# Mutating an antibody against a Francisella ABM domain-containing protein

The target, an ABM domain-containing protein from Francisella: MSEKIIVFVRLDSKNGRNSELYELAKKLIEPINSELGCIHYELGCNKDGTVFEVITFTDENSHKVHMDSKHVQNFLAEIKDLDVEIEIEKFKACT

The starting antibody Fv: VH: QVQLQESGPGLVQPSQSLSITCTVSGFSLSDYGVHWVRQSPGKGLEWLGVIWPFDIVRYNAAFISRLSISKDNSKSQVFFKMNSLQTNDTAIYFCVRLDRLRGYSSYWGQGTLVTVSA VL: DVLMTQTPLSLPVSLGDQASISCRSSQTLANEYGATDLEWYLQKPGQSPKLLIYKVSNLQSGVPDRFSGSGSGTDFTLKISRVEAADLGVYYCFQTSKIPYTFGGGTKLEIK

The predicted pose of the binder on its target:
């Protein structure tokens, strides 16, 4: 087994639709937590309305499966009209 | 070290196309967007467009009919192409990373001067 | 699109003066949560713009506290309490609250 992969994602609607963005992201909670390679998924937002996700995967392959999944691809299609700025940070376990 | 560097043609004739390559280092294009900004004496600073993770692209409406932005994540390169250049497109063209995740910062390339002249 | 209007276009000063630069947007920059992504940049000759202030009033690391930003909604101000030679150049406001992102026209801070 490879090292765990921790992914931190920042999402921000640049046409003022962060509440709508958050509601769309909530649809990911159940499908992501059902992925075999997902250890933990948290969704939140800050006082600015910026949406944050933290996802822990068992290995790099599980992360790739997640990115190619239908629920992630559907989410990306649903947010196209929200002008979403996306930033990602990835961590590997320190051992 | 986050770095961006533009490579462009310098001189372009009117009605021709402009192609600029932005080569990045110190970060992945799968994680951060890259913006394009130009600076000219007549119009100052103009934001032209952005390519974000997952190939999400947005353009300034004034340029959308003639501008395309694409990238190759494996080569760490962003490609800027603008068609139908005129003399008022003479400007310094920058690629820029705006950082909002680790704190507020901006990283600018040194810029490449593009002169549109017969 | 959000139009950003800066005044004055040129601001001649003596060293040690207070300087004040105005930026006005054509529509509110606050999102539905009240957050406002209004930035101030300084560009010195031959250099790329350098970020000074983000989110209206927050100083970037390494920026002296003689700089301050204020404002809300559509009206924003950059102030320099005591101008030094290193502060000379062109100041731009920049909004990243809404696509397309837009710059103000610039204010040249120069010696009287």
């Amino acid at each position: 087994m490879s090292e765990k992969i921790i992914v931190f994602v920042r999402l921000d609607s640049k046409n003022g639709r962060n509440s709508e963005l958050y509601e769309l992201a909530k649809k990911l909670i159940e499908p992501i937590n059902s992925e075999l390679g997902c250890i933990h998924y948290e969704l939140g937002c800050n006082k600015d309305g910026t949406v944050f996700e933290v996802i822990t995967f068992t290995d790099e392959n599980s992360h790739k499966v997640h990115m190619d999944s239908k629920h992630v691809q559907n989410f990306l299609a649903e947010i196209k009209d929200l002008d979403v700025e996306i930033e990602i940070e990835k961590f590997k376990a320190c051992t | 070290q986050v770095q961006l560097q533009e490579s462009g043609p310098g001189l372009v004739q009117p009605s021709q196309s402009l192609s600029i390559t932005c080569t990045v280092s110190g970060f992945s294009l799968s994680d951060y967007g890259v913006h394009w900004v130009r600076q000219s004496p007549g119009k100052g600073l103009e934001w032209l467009g952005v390519i974000w993770p997952f190939d999400i692209v947005r353009y300034n409406a004034a340029f959308i009919s003639r501008l395309s932005i694409s990238k190759d994540n494996s080569k760490s390169q962003v490609f800027f192409k603008m068609n139908s250049l005129q003399t008022n497109d003479t400007a310094i063209y920058f690629c820029v990373r705006l950082d909002r995740l680790r704190g507020y910062s901006s990283y600018w390339g040194q810029g490449t001067l593009v002169t549109v002249s017969a | 699109d959000v139009l950003m209007t800066q005044t004055p276009l040129s601001l001649p000063v003596s060293l040690g003066d207070q300087a004040s630069i105005s930026c006005r947007s054509s529509q509110t920059l606050a999102n539905e949560y009240g957050a406002t992504d209004l930035e101030w940049y300084l560009q010195k000759p031959g250099q790329s713009p350098k970020l000074l202030i983000y989110k209206v009033s927050n100083l970037q690391s390494g920026v002296p506290d003689r700089f301050s930003g204020s404002g809300s909604g559509t009206d924003f101000t950059l102030k320099i309490s005591r101008v030094e030679a290193a502060d000379l150049g062109v100041y731009y406001c920049f909004q990243t609250s809404k696509i397309p992102y837009t710059f103000g026209g610039g204010t040249k801070l120069e010696i009287k």

The site centres on the target's strand from Val84 to Glu89, where acidic and hydrophobic residues alternate. Nearby lie Phe8, Arg10, a helix bearing Leu76, and loops bearing Lys14, Asp48 and Asp83.

All structures and outcomes here are computational predictions, not measurements. HC and LC mark the antibody's heavy and light chains, each numbered sequentially; residues without a chain label belong to the target. Each round is compared with the parent sequence, the best design so far.

## Round 1: HC G33R + LC A35G

Problem: What happens when CDR-H1 gains an arginine and CDR-L1 loses a methyl group?

Solution: The design ranks far worse. HC Arg33 forms salt bridges with Glu85 and Glu87 but sits near the like-charged Arg10, and neighbouring packing against Ile86 and Glu87 is lost. LC Gly35 hardly reaches Asp48, which alanine rested against. Crowding, repulsion or lost packing could each outweigh the new bridges.

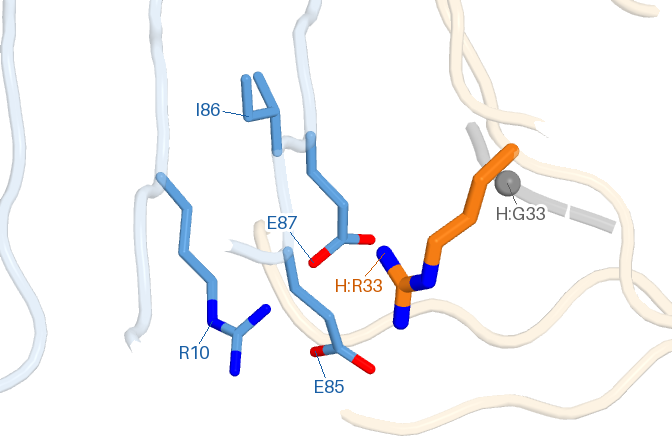
HC G33R near Arg10, Glu85, Ile86 and Glu87, with the old side chain gray, the new one orange and target residues blue. In every panel, a dashed line is a polar contact in that particular model; the text follows the consensus of the predictions, so the two can differ.

## Round 2: HC D31Y + HC W52D

Problem: Can CDR-H1 and CDR-H2 trade an acid for an aromatic ring?

Solution: The pair is predicted to be harmless, ranking about level. HC Tyr31 replaces a salt bridge to Lys90 with a hydrogen bond and reaches His63. HC Asp52 gives up tryptophan's contacts with Val84 and Glu85. Gain and loss may cancel, and the parent sequence stays.

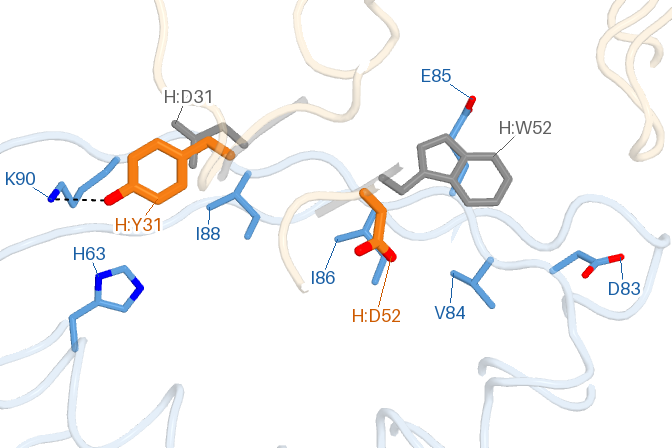
HC D31Y + HC W52D among His63, Val84, Glu85, Ile88 and Lys90.

## Round 3: HC L101K

Problem: How does lysine fare in place of this CDR-H3 leucine?

Solution: It ranks worse. Leucine lies against Phe8, Arg10 and Glu87 through Glu89. Lysine adds a hydrogen bond to the Ile88 backbone but loses packing with Arg10 and Ile88. A positive charge probably suits this partly hydrophobic patch beside Arg10 poorly.

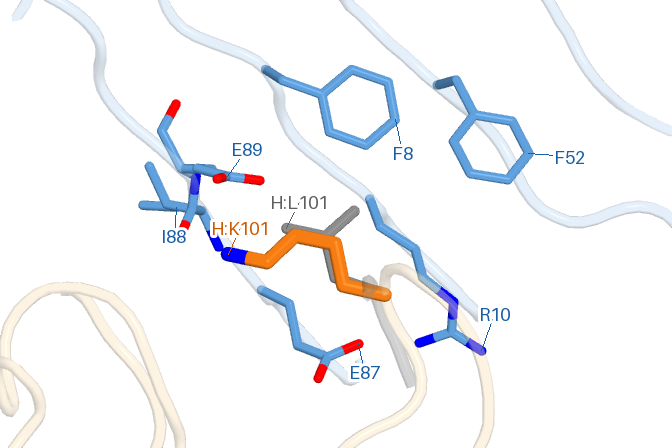
HC L101K with Phe8, Arg10, Phe52 and Glu87 through Glu89.

## Round 4: HC D31N

Problem: What if this CDR-H1 aspartate keeps its shape but loses its charge?

Solution: The mutation is predicted to be helpful and enters the parent sequence. Asparagine retains the packing and backbone hydrogen bond with Ile88. The Lys90 salt bridge goes, while HC Tyr32 gains a hydrogen bond to Glu89. Shedding negative charge near an acidic strand may be worth more than the bridge.

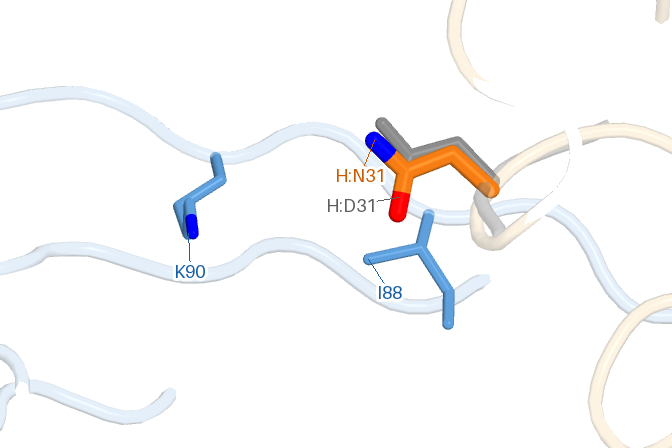
HC D31N beside Ile88 and Lys90.

## Round 5: HC Y32F + LC I99M

Problem: What follows from removing a CDR-H1 hydroxyl and unbranching a CDR-L3 side chain?

Solution: The pair ranks better, and both mutations are carried forward. HC Phe32 still meets Glu87 but cannot hydrogen-bond to Glu89. LC Met99 preserves isoleucine's contacts with Lys14 and Asp83. Nearby, HC Trp52 shifts from Val84 to Ile86 and HC Pro53 reaches Ile88. Hydrophobic fit may improve, though neither mutation can be credited alone.

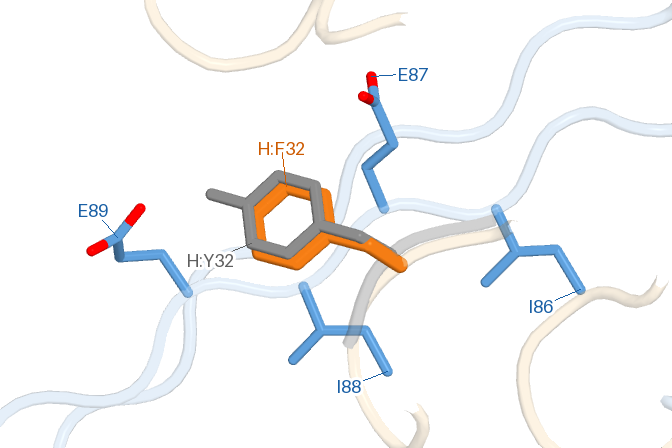
HC Y32F with Ile86, Glu87, Ile88 and Glu89.

## Round 6: HC L98F

Problem: Does a larger side chain matter at the start of CDR-H3?

Solution: The ranking hardly moves, so the parent sequence stands. Leucine and phenylalanine both only graze Glu87, leaving the ring little to offer the interface.

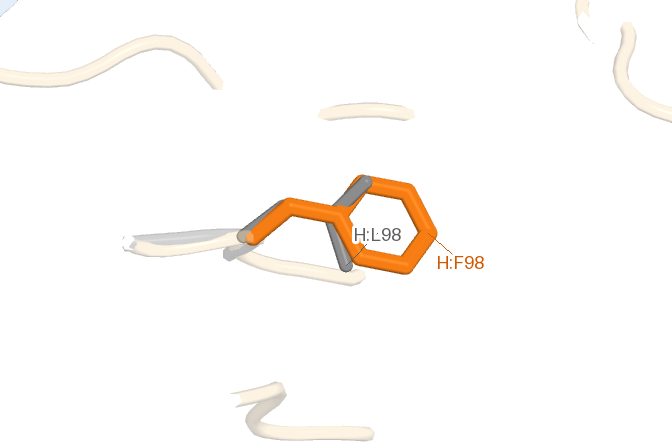
HC L98F, with no target residue close enough to be drawn.

## Round 7: HC L101F + LC M99Y

Problem: How do aromatic rings fare in both CDR3 loops?

Solution: Together they are predicted to be harmful. HC Phe101 reaches Val9 and Phe52 but leaves Ile88 and Glu89. LC Tyr99 stays against Lys14 and Asp83 yet loses the backbone hydrogen bond to Lys14. Either ring may be nudging its loop out of place.

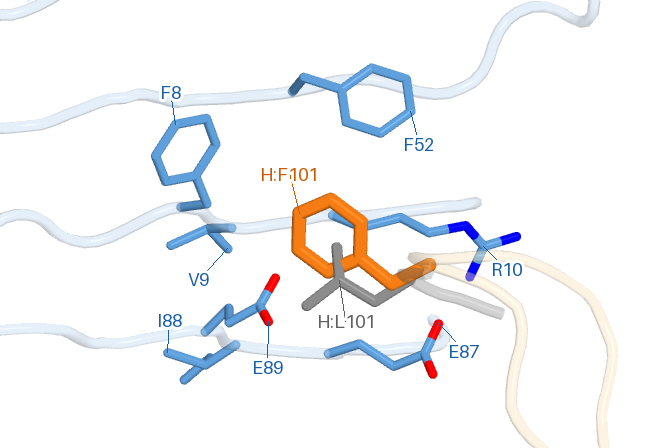
HC L101F among Phe8, Val9, Arg10, Phe52, Ile88 and Glu89.

## Round 8: HC F54E

Problem: What does glutamate do in place of this CDR-H2 phenylalanine?

Solution: It ranks far worse. Phenylalanine nestles among Leu76, Ile86 and Ile88, between helix and strand. Glutamate touches Met67 and Leu76 but abandons both isoleucines. The likely cost is lost hydrophobic packing plus an unpaired charge on a greasy surface.

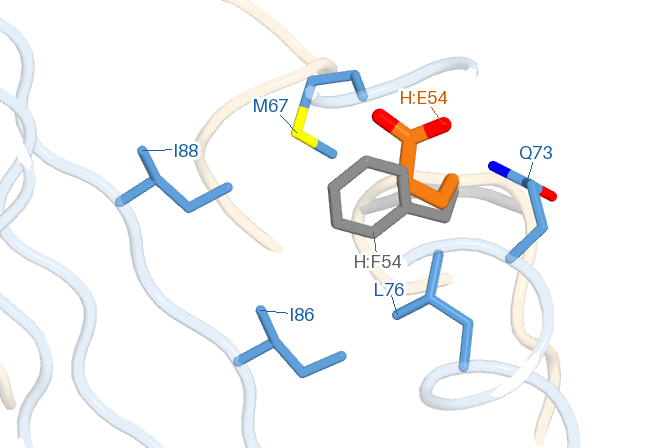
HC F54E with Met67, Gln73, Leu76, Ile86 and Ile88.

## Round 9: HC L101I

Problem: Can the target tell leucine from its isomer in CDR-H3?

Solution: The swap is predicted to be harmless, with no clear gain, and is not kept. Isoleucine reproduces leucine's contacts, including the backbone hydrogen bond to Glu87. Similar size and hydrophobicity appear to suffice.

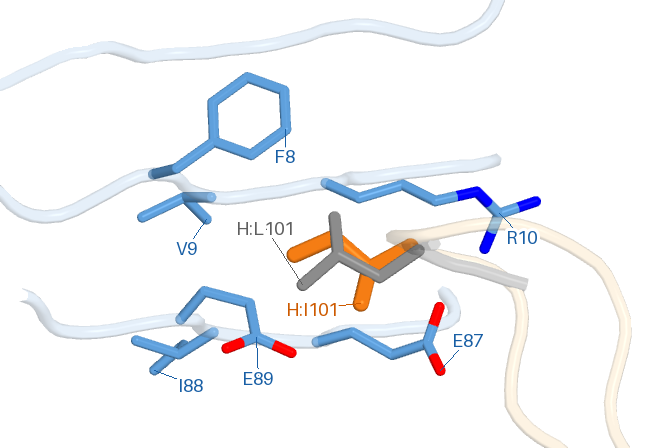
HC L101I with Phe8, Val9, Arg10 and Glu87 through Glu89.

## Round 10: HC L98V + HC R102Y

Problem: What if CDR-H3 takes a smaller aliphatic residue and swaps an arginine for tyrosine?

Solution: The result ranks far worse. HC Val98 stays peripheral. HC Tyr102 touches and hydrogen-bonds to Glu89, but arginine's salt bridge is gone. That loss is the likelier cause, although valine could disturb the loop from within.

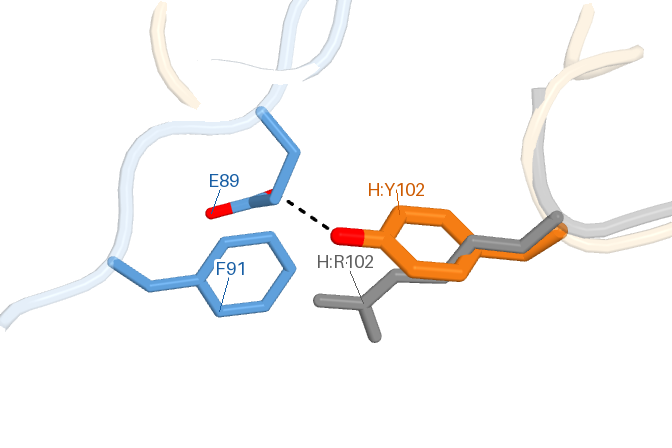
HC R102Y near Glu89 and Phe91.

## Round 11: HC R58K + LC D37Y + LC S97T

Problem: How do conservative changes in CDR-H2 and CDR-L3 combine with replacing a CDR-L1 acid?

Solution: The trio is predicted to be helpful and joins the parent sequence. HC Lys58 keeps the Asp83 salt bridge and adds packing there. LC Tyr37 gives up a salt bridge to Lys14 but removes a negative charge close to Asp12. LC Thr97, like serine, only brushes Lys14. Relieved repulsion and closer packing are plausible explanations, but remain unseparated.

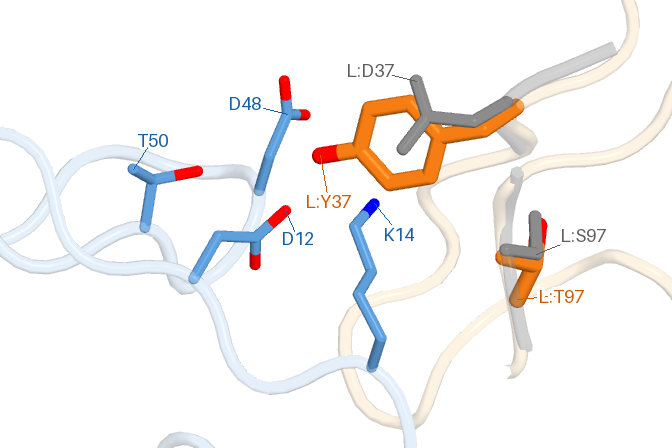
LC D37Y + LC S97T with Asp12, Lys14, Asp48 and Thr50.

## Round 12: LC T97G

Problem: Does this CDR-L3 position need a side chain?

Solution: Glycine ranks about the same, and threonine is retained. Neither makes much contact with Lys14, so the side chain seems to contribute little.

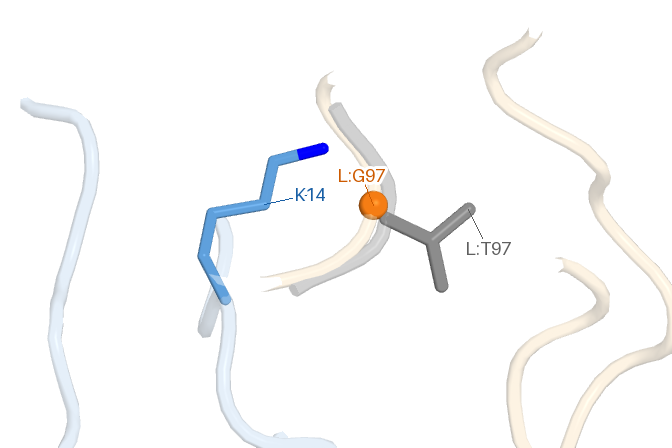
LC T97G beside Lys14.

## Round 13: HC N31W + LC T97E + LC K98E

Problem: What comes of a tryptophan in CDR-H1 and adjacent glutamates in CDR-L3?

Solution: The combination is predicted to be very harmful. HC Trp31 keeps its hold on Ile88 and adds Lys90. The formerly peripheral LC positions 97 and 98 now engage Asn15, while LC Met99 loses its backbone hydrogen bond to Lys14. A shifted CDR-L3, or added negative charge facing an acidic site, may be responsible.

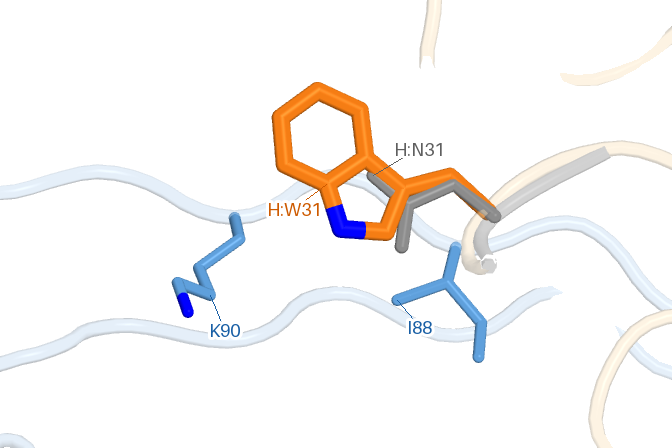
HC N31W beside Ile88 and Lys90.

## Round 14: HC R100Y + HC L101F + LC E32P

Problem: How does a more aromatic CDR-H3 fare alongside proline in CDR-L1?

Solution: This design ranks far worse. HC Tyr100 adds contact with Glu85 and HC Phe101 with Val9 and Phe52, but a positive charge near the acidic strand disappears. LC Pro32 loses glutamate's hydrogen bonds to the Arg17 and Asn18 backbone. The wider packing apparently fails to compensate.

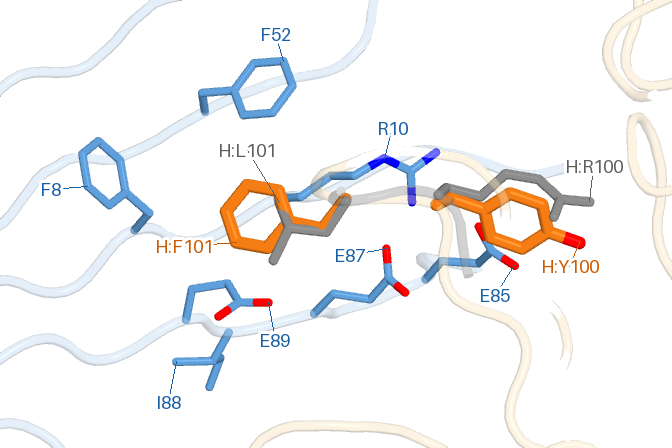
HC R100Y + HC L101F with Phe8, Arg10, Phe52, Glu85 and Glu87.

## Round 15: HC L101Y + LC Y33E + LC Y37R

Problem: What if CDR-H3 gains a tyrosine while CDR-L1 exchanges its tyrosines for charges?

Solution: These mutations are predicted to be strongly harmful. HC Tyr101 reaches Phe52 but leaves Ile88 and Glu89. LC Glu33 keeps tyrosine's contacts, putting an acid against Asp48. LC Arg37 forms salt bridges with Asp12 and Glu85 yet approaches the positive Arg10 and Lys14. Any of these could contribute.

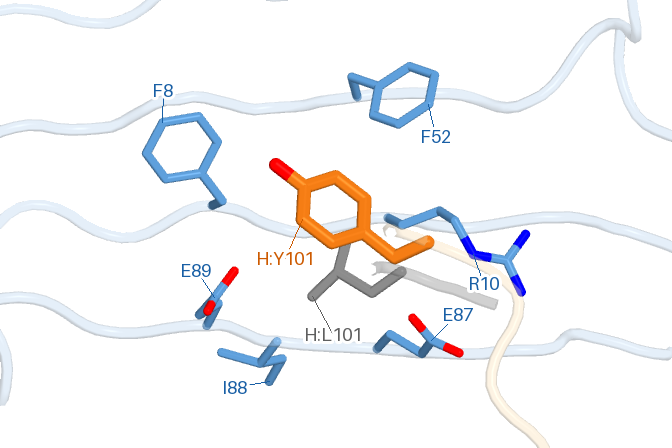
HC L101Y with Phe8, Arg10, Phe52 and Glu87 through Glu89.

## What this target wants

The best design comes from round 11: VH: QVQLQESGPGLVQPSQSLSITCTVSGFSLSNFGVHWVRQSPGKGLEWLGVIWPFDIVKYNAAFISRLSISKDNSKSQVFFKMNSLQTNDTAIYFCVRLDRLRGYSSYWGQGTLVTVSA VL: DVLMTQTPLSLPVSLGDQASISCRSSQTLANEYGATYLEWYLQKPGQSPKLLIYKVSNLQSGVPDRFSGSGSGTDFTLKISRVEAADLGVYYCFQTTKMPYTFGGGTKLEIK

It carries HC D31N + Y32F + R58K and LC D37Y + S97T + I99M. It ranks far better than the start, with a confidently predicted interface.

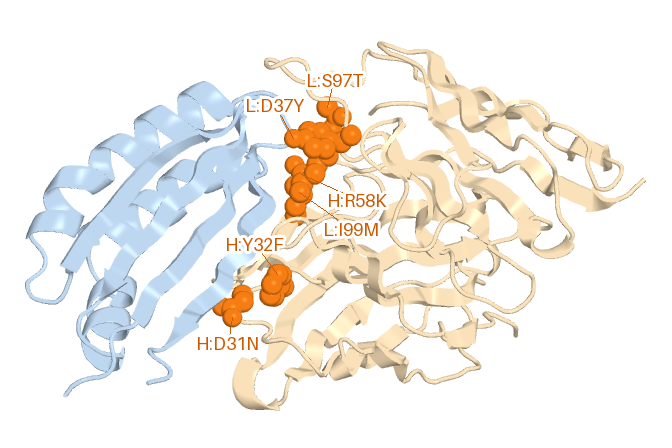
The final complex, with the target pale blue, the antibody pale orange and side chains that differ from the start as orange spheres.

The predictions favor hydrophobic anchors along the strand: phenylalanine at HC 54 against Leu76, Ile86 and Ile88, and leucine or isoleucine at HC 101 against Phe8 and Arg10. At HC 31, neutral asparagine is preferred to aspartate.

The best design pairs positive charges with target acids: HC Arg102 with Glu89, HC Lys58 with Asp83 and LC Lys55 with Asp48. It also keeps hydrogen bonds to the target backbone from HC Asn31, LC Glu32 and LC Met99, although these are not tested in isolation. HC 98 and LC 97 show some tolerance.

The predictions argue against glutamate at HC 54 and lysine at HC 101. Aromatics at HC 101 and arginines at HC 33 or LC 37 also look unfavorable, though they appear only in combinations. On this mixed-charge surface, a new salt bridge is no guarantee of better predicted binding.